The target is a response regulator transcription factor from Actinomycetes.

Target sequence: MGAAREVLLAEPGLDREACAAVVAGAGLPRPPRAWPCELTDREVDVLRLAARGLTNRAIAGALGVAERTVGHHLAHVYDKTGRRTRAGAAVFAMEHGLLPG

Starting nanobody, numbered sequentially along the chain: QVQLVESGGGSVQAGGSLRLSCAASGTIFNYNPMGWFRQAPGKEREGVAALSYMGGTAYYADSVKGRFTVSLDNAKNTVYLQMNSLKPEDTALYYCAARLLVTGNLLDEGYYDYWGQGTQVTVSA

Backbone model:
């Protein structure tokens, strides 16, 4: 089995999933607009709504996009986070503080 | 649960200044945009100023550009609205709000999930 890591920013001192280790430098502040795992703003919106239990159809309505576009965003979220299910993506969102409360 | 608490309202003469504060019970402003909204008597609530997540880009209604400044103090988990050159037309109940969605029009109240109770600003002629 290869030892390839996902794309990471070198962030010593982080002890969570590989993606979480990407975000912080050795004692440096977090970058101003960095989402974990290189998620885009739209992918974060889709992830957050999915984590709250919205269907792809409801997400599409909320964002003003086609339902298939939501499906493409979710596929990218799964690829980038290494999660394979909505439940896994929701856990990812909680673990990275992406869901308030 | 997220709680937002506004403070800093009061009465001031036209031309004066006030600074509103919005304290959060968590780190909501790191990953969630916020907006300042106001409602004058008999008017619909309107967006005044907004700040993208992590204190990124600021947005302002045309009526307040150049007079109001929104900013974030990460250490205190507090957002400020500095209001200078106040006019009687600025008299309103001012609300702090935060939203889950990071894309879209940040001055549109329809997508805000978390709201404070409001703080009154009164500007006399």
């Amino acid at each position: 089995m290869g030892a390839a890591r996902e794309v990471l920013l070198a962030e010593p001192g982080l002890d969570r999933e590989a993606c979480a280790a990407v975000v912080a430098g050795a004692g440096l502040p977090r970058p101003p607009r960095a989402w974990p795992c290189e998620l885009t703003d739209r992918e974060v919106d889709v992830l957050r709504l999915a984590a709250r239990g919205l269907t792809n159809r409801a997400i599409a309505g909320a964002l003003g996009v086609a339902e298939r576009t939501v499906g493409h965003h979710l596929a990218h979220v799964y690829d980038k986070t290494g999660r394979r299910t909505r439940a896994g993506a929701a856990v990812f969102a909680m673990e990275h503080g992406l869901l308030p409360g | 649960q997220v709680q937002l608490v506004e403070s800093g309202g009061g009465s001031v003469q036209a031309g004066g200044s006030l600074r509103l504060s919005c304290a959060a019970s968590g780190t909501i402003f790191n990953y969630n945009p916020m907006g300042w909204f106001r409602q004058a008597p008999g008017k619909e609530r309107e967006g005044v100023a907004a700040l993208s997540y992590m204190g990124g880009t600021a947005y302002y209604a045309d009526s307040v550009k150049g007079r109001f400044t929104v900013s974030l103090d990460n250490a205190k988990n507090t957002v400020y609205l500095q209001m200078n050159s106040l006019k009687p037309e600025d008299t309103a109940l001012y609300y702090c709000a935060a939203r889950l969605l990071v894309t879209g029009n940040l001055l549109d109240e329809g997508y805000y999930d978390y709201w404070g109770q409001g703080t009154q600003v009164t500007v006399s002629a």

All structures and effects on binding here are computed predictions, presumably reasonable guesses, and none has been measured.

Is L100I a favourable swap, given that the binder's L100, in CDR3, lies against target R48, R52 and P100 and has a backbone hydrogen bond to R48? No, it is predicted to be very unfavourable, and the starting sequence remains the working design. The variant has no reliable bound pose. Isoleucine matches leucine in size but branches nearer the backbone, so shape probably matters here.

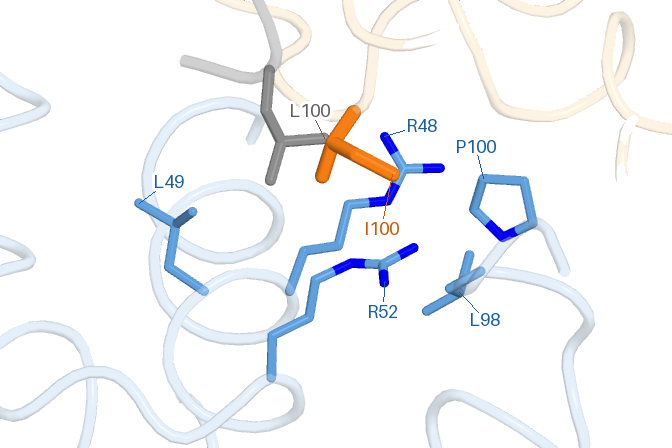
Binder swap L100I is shown near target R48, R52 and P100, with the old side chain gray, the new one orange and target residues blue. In every panel, a dashed line is a polar contact in that particular model; the text counts only contacts that most of the models share.

The binder's L101, next along CDR3, touches target D45, L49 and L63. How should L101F rank against the working design? Far below it in predicted binding. No dependable complex emerges, perhaps because a rigid aromatic ring cannot reproduce leucine's fit against the target's helices.

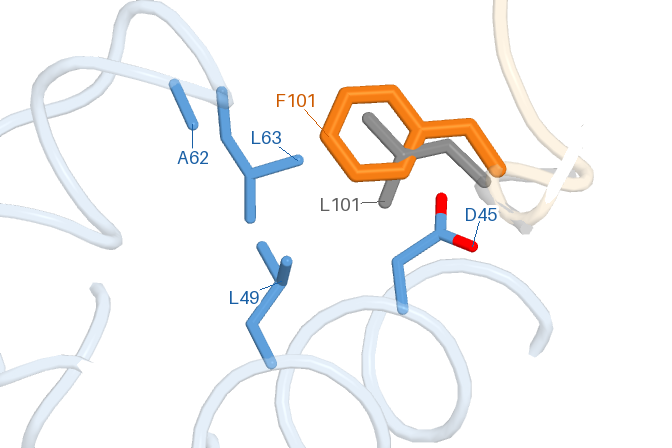
Binder swap L101F is shown with target D45, L49, A62 and L63.

Does the binder hold on any differently with S52E+L100V, which replaces both the CDR2 serine that hydrogen-bonds to target R33 and the leucine beside target R48, R52 and P100? Yes, it is predicted to lose much of its hold. Its placement becomes uncertain. Valine branches early, as isoleucine does, and may share its problem at position 100, but the glutamate could also contribute.

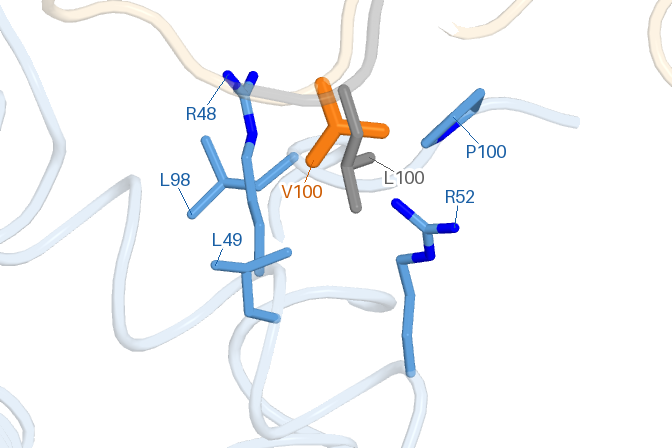
Binder swap L100V is shown among target R48, L49, R52, L98 and P100.

The binder's N32, in CDR1, only grazes target R48 and P100, while its V102, in CDR3, rests on target W35 and D41 and has a backbone hydrogen bond to D45. How does N32W+V102K affect the thermodynamic favourability of binding? It is predicted to drop sharply. There is no trustworthy pose to inspect. Tryptophan may crowd the interface, or a long, charged lysine may suit valine's compact site poorly.

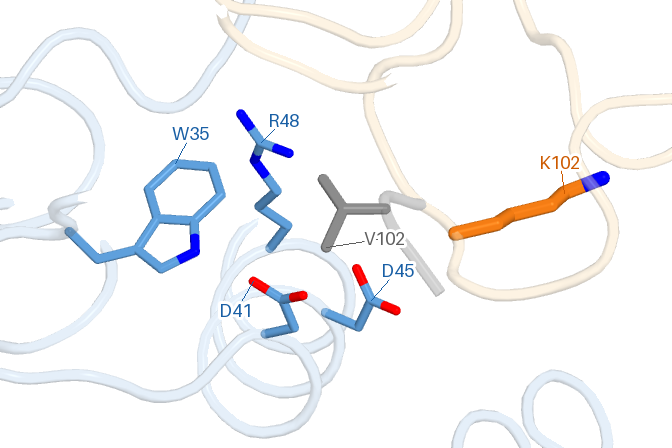
Binder swap V102K is overlaid on the working design's pose, near target W35, D41, D45 and R48.

Does S52W give the target a stronger partner, with tryptophan in place of the binder serine that hydrogen-bonds to target R33? No, a much weaker one is predicted. The variant cannot be placed on the target with any certainty. Tryptophan can stack against arginine in other settings, but this spot in CDR2 may have room only for a small side chain.

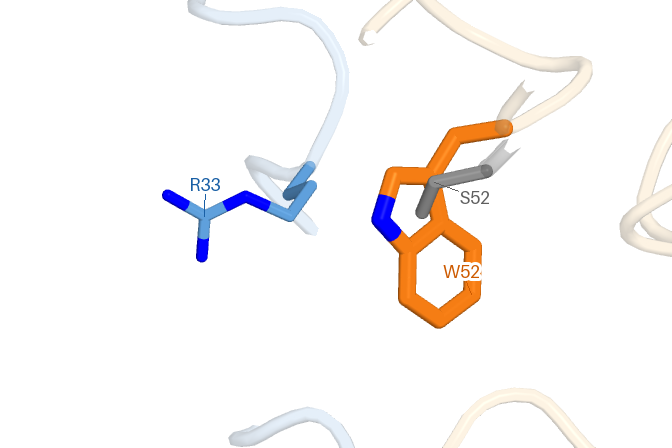
Binder swap S52W is shown beside target R33.

Which direction does binding move with N32I+V102K, where isoleucine replaces the binder's lightly engaged N32 and lysine replaces the valine on target W35 and D41? Steeply downward, in the prediction. Again the binder finds no convincing position. The lysine shared with N32W+V102K is the natural suspect despite the target's nearby aspartates, although neither variant tests it alone.

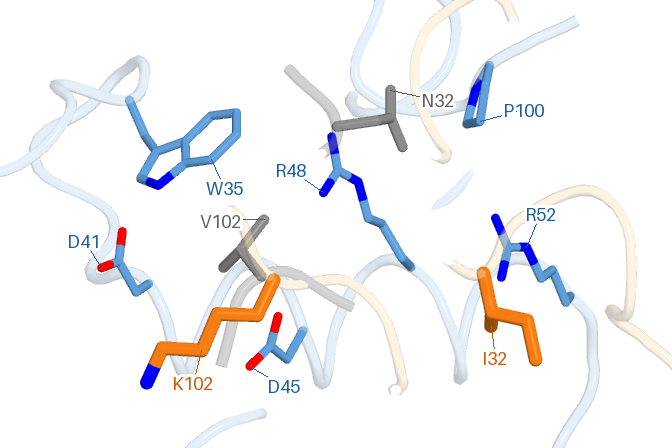
Binder swaps N32I+V102K are shown with target W35, D41, D45, R48, R52 and P100.

The binder's Y31, in CDR1, lies against target W35, G97 and L98, hydrogen-bonds to R30 and has a backbone hydrogen bond to R48. Is Y31E+V102I, which also changes the valine beside target W35 and D41, favourable? No, it is predicted to be strongly unfavourable. No clear binding arrangement results. Trading a broad aromatic ring for a carboxylate plausibly removes useful packing, though the isoleucine may add to the loss.

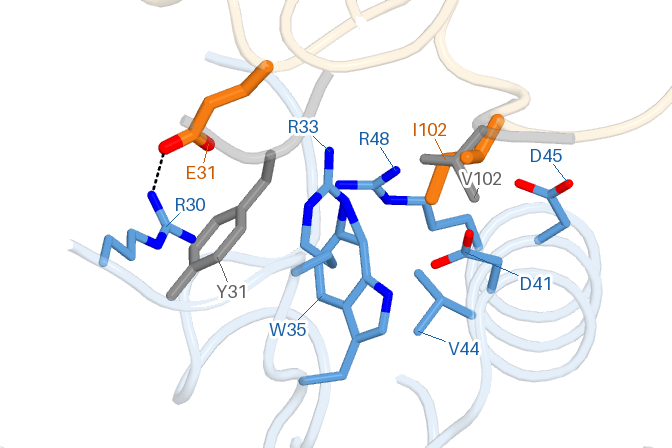
Binder swaps Y31E+V102I are shown near target R30, W35, D41, D45 and R48.

How should S52Y, which puts a tyrosine at the binder's contact with target R33, rank against the working design? Far below it in computed binding. The complex has no well-defined geometry. Tyrosine keeps a hydroxyl but carries it much farther from the backbone than serine does, which suggests that a hydrogen-bonding group is not enough if the size is different.

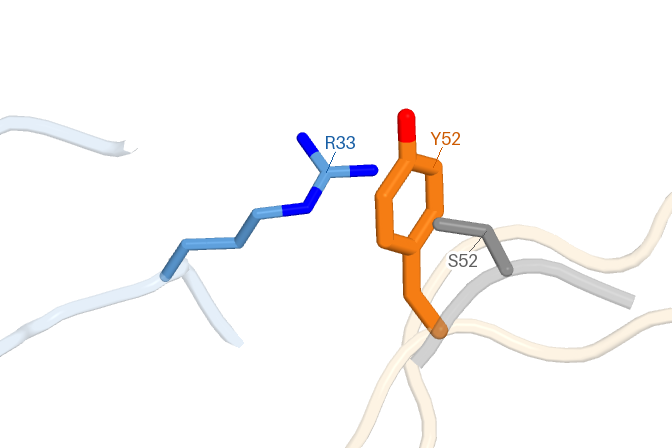
Binder swap S52Y is shown beside target R33.

Does the binder hold on any differently with S52D+V102I, which alters the serine bonded to target R33 and the valine resting on target W35 and D41? Yes, it is predicted to lose hold, though less severely than the earlier variants. Binder D52 forms a salt bridge with R33, and I102 keeps valine's contacts while adding target V44. Nearby, binder T103 shifts its packing from target D45 to R42, and binder Y114 comes off target P100. These shifts may outweigh the attractive new contacts, but the loss cannot be assigned to either swap.

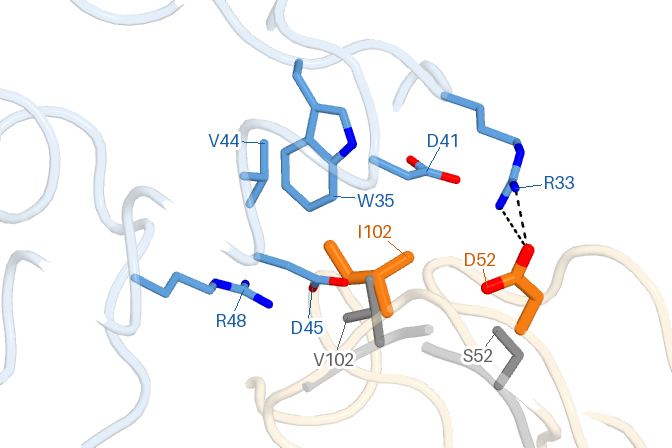
Binder swaps S52D+V102I are shown with target R33, W35, D41, V44 and D45.

The binder's N30, in CDR1, has no consistent contact with the target, while its D113, in CDR3, forms a salt bridge with target R52. How does N30Y+D113E affect the thermodynamic favourability of binding? It is predicted to go up, and this variant becomes the working design. Binder Y30 lies against target P31 and hydrogen-bonds to the backbone of P31 and P32, while E113 preserves the salt bridge. Tyrosine's reach to this target loop is an appealing explanation, since aromatic rings pair well with proline, but the longer acid may help too.

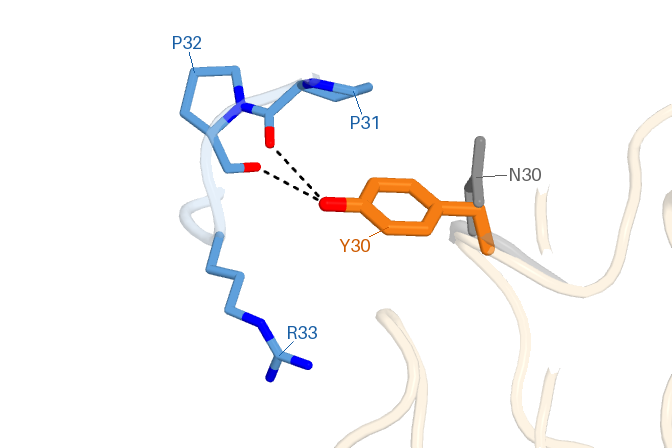
Binder swap N30Y is shown with target P31, P32 and R33.

The binder's Y53, in CDR2, both touches and hydrogen-bonds to target W35 and D41. Does Y53W give the target a stronger partner? Yes, a stronger one is predicted, and the swap joins N30Y+D113E in the working design. Binder W53 spreads across target R33, A34 and W35 and makes a backbone hydrogen bond to R33, and binder S52 regains its own bond to that arginine. Binder L101 loses touch with target L63, and binder Y114 loses its hydrogen bond to target R52. The larger ring's coverage of the loop seems to more than repay these losses.

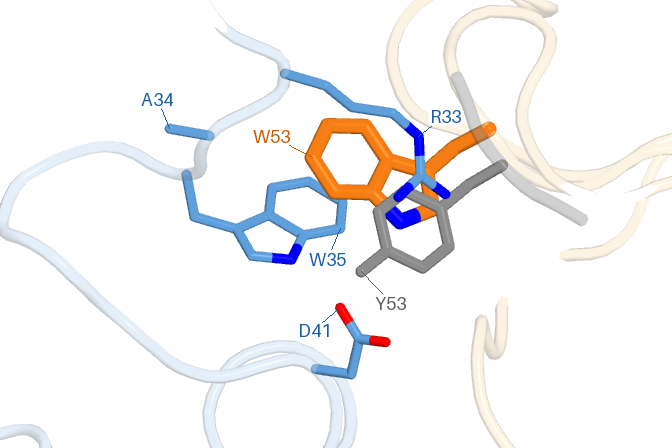
Binder swap Y53W is shown with target R33, A34, W35 and D41.

The binder's Y31 now sits against target W35, P36, G97 and L98, with its backbone hydrogen bond to R48, and V102 still meets target W35 and D41. Which direction does binding move with Y31V+V102D? Far downward, according to the prediction. No credible pose remains. Valine probably cannot fill the tyrosine's space, and an aspartate at position 102 may be repelled by target D41 and D45; either could account for the drop.

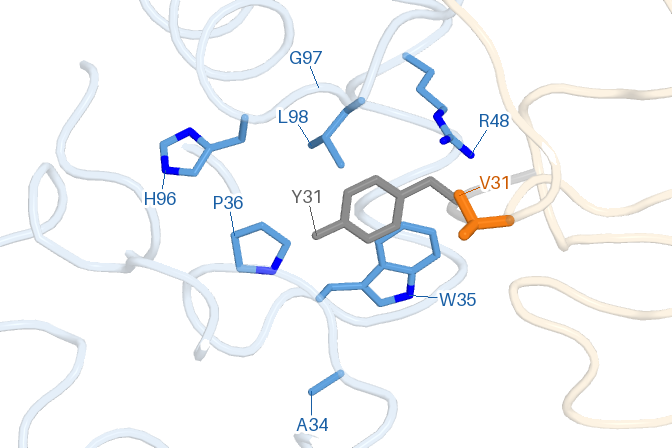
Binder swap Y31V is overlaid on the working design's pose, near target W35, P36, R48, G97 and L98.

Is L101M a favourable swap for the binder leucine that currently touches target D45 and L49? No, it is predicted to be highly unfavourable. The bound position is left unresolved. Methionine is nonpolar, flexible and close to leucine in size, yet it fails as phenylalanine did, so the site appears to need leucine's particular branched shape.

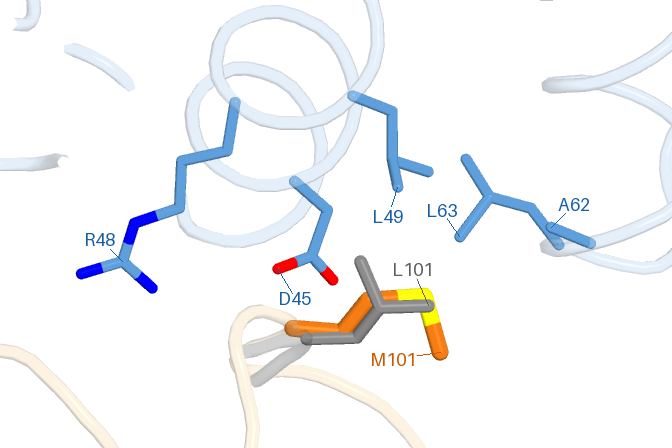
Binder swap L101M is shown with target D45, R48, L49, A62 and L63.

How should L100I+V102A rank against the working design, given that it changes the CDR3 residues lying on target R48, R52 and P100 and on target W35 and D41? Far below it in predicted binding. The modelled complex is too uncertain to read contacts from. L100I alone was very damaging in the starting design and may be enough here, so little can be concluded about alanine except that it offers no rescue.

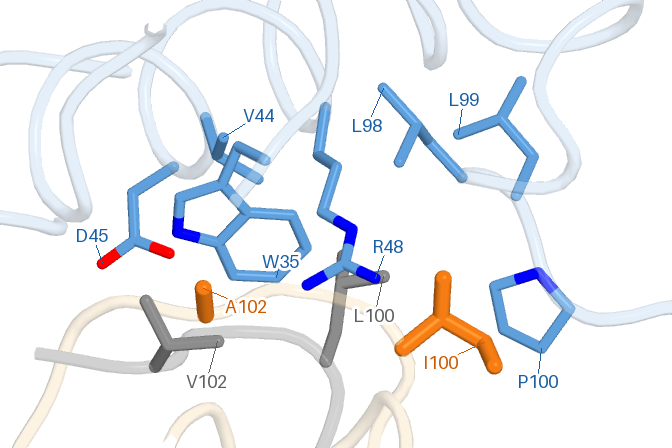
Binder swaps L100I+V102A are overlaid on the working design's pose, near target W35, V44, D45, R48 and P100.

Does the binder hold on any differently with S52D+L100V, replacing the serine bonded to target R33 and the leucine against target R48, R52 and P100? Yes, its predicted hold weakens greatly. It settles into no reliable pose. The earlier variant carrying S52D kept a defined complex, which points toward valine at position 100 as the larger problem, although the two variants differ elsewhere too.

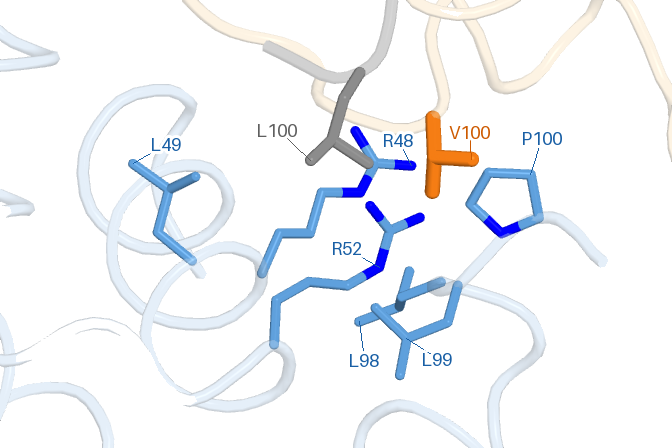
Binder swap L100V is overlaid on the working design's pose, near target R48, L49, R52 and P100.

The binder's G56, in CDR2, just brushes target R33, and V102 rests on target W35 and D41. How does G56Q+V102I affect the thermodynamic favourability of binding? It is predicted to go down. Binder Q56 engages R33 no more than glycine did, and I102 keeps valine's contacts. Binder S52 and W53 both lose their hydrogen bonds to R33, while L101 recovers target L63 and Y114 its bond to target R52. A looser grip on R33 may explain the decline, but V102I appears only in losing variants and could share the blame.

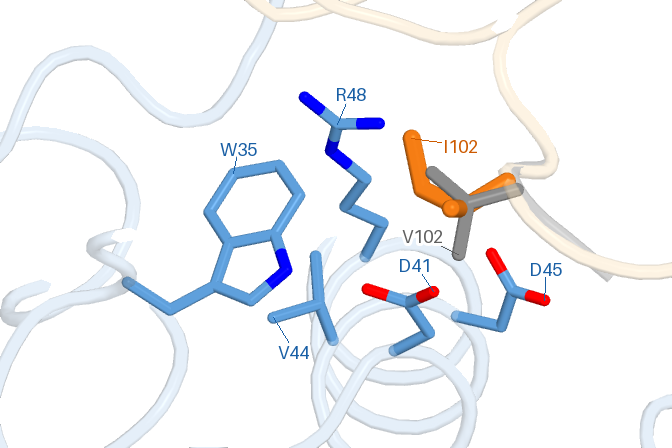
Binder swap V102I is shown with target W35, D41, V44, D45 and R48.

The binder's Y111, in CDR3, leans on target A62. Does Y111K give the target a stronger partner than the working design? Yes, a stronger one is predicted, and the swap is kept. The lysine itself hardly reaches A62, but binder W53 gains a hydrogen bond to target D41, L101 meets target L63 again, and Y114 bonds to target R52 once more. The lysine's own contacts do not explain the gain; removing the ring may let the rest of the binder seat better.

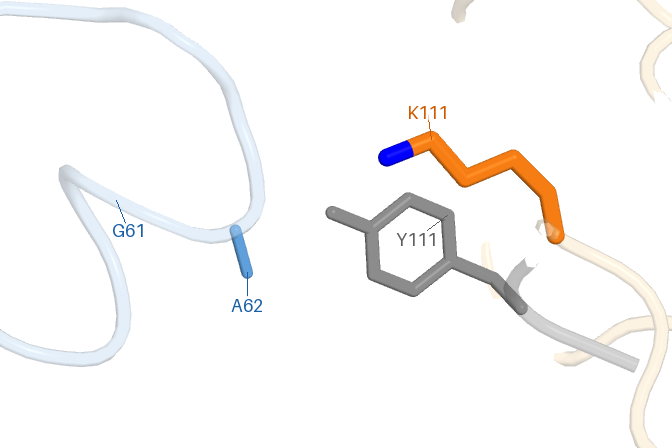
Binder swap Y111K is shown beside target G61 and A62.

The best design overall carries N30Y+Y53W+Y111K+D113E. It is predicted to bind far better than the starting nanobody, and its interface is modelled with confidence.

Final sequence: QVQLVESGGGSVQAGGSLRLSCAASGTIFYYNPMGWFRQAPGKEREGVAALSWMGGTAYYADSVKGRFTVSLDNAKNTVYLQMNSLKPEDTALYYCAARLLVTGNLLDEGKYEYWGQGTQVTVSA

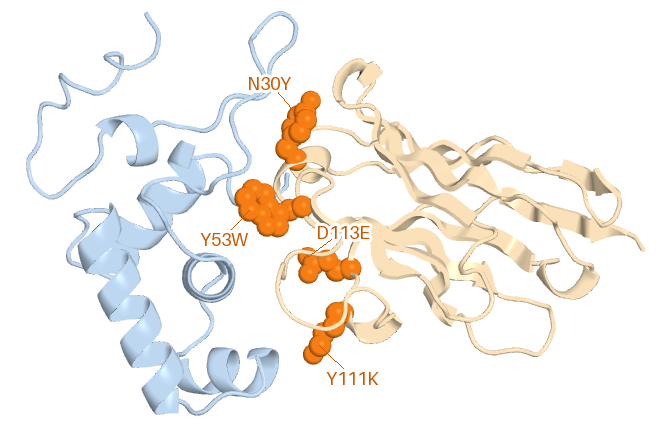
The whole final complex is shown with the target pale blue, the binder pale orange and the side chains of N30Y+Y53W+Y111K+D113E as orange spheres.

The predictions favour a binder that keeps its CDR3 core intact: L100 against target R48, R52 and P100, L101 against target D45, L49 and L63, V102 on target W35 and D41, and T103 hydrogen-bonded to target D45. Leucine is preferred at binder positions 100 and 101, where even conservative single swaps are very costly. A compact valine at 102 and an aromatic tyrosine at 31 also look worth keeping, although both were changed only alongside other swaps.

Around that core, the predictions favour a small serine at binder position 52 to bond with target R33, a tryptophan at 53 to cover target R33 through W35, and an acid at 113 that joins binder Y114 in holding target R52. Lysine does better than tyrosine at 111. Tyrosine at 30 is supported only together with D113E, and in the final complex it touches target A24 instead of P31, so its role is less certain. The things to avoid are early-branching side chains at 100, phenylalanine or methionine at 101, large rings at 52 and, probably, a charge of either sign at 102.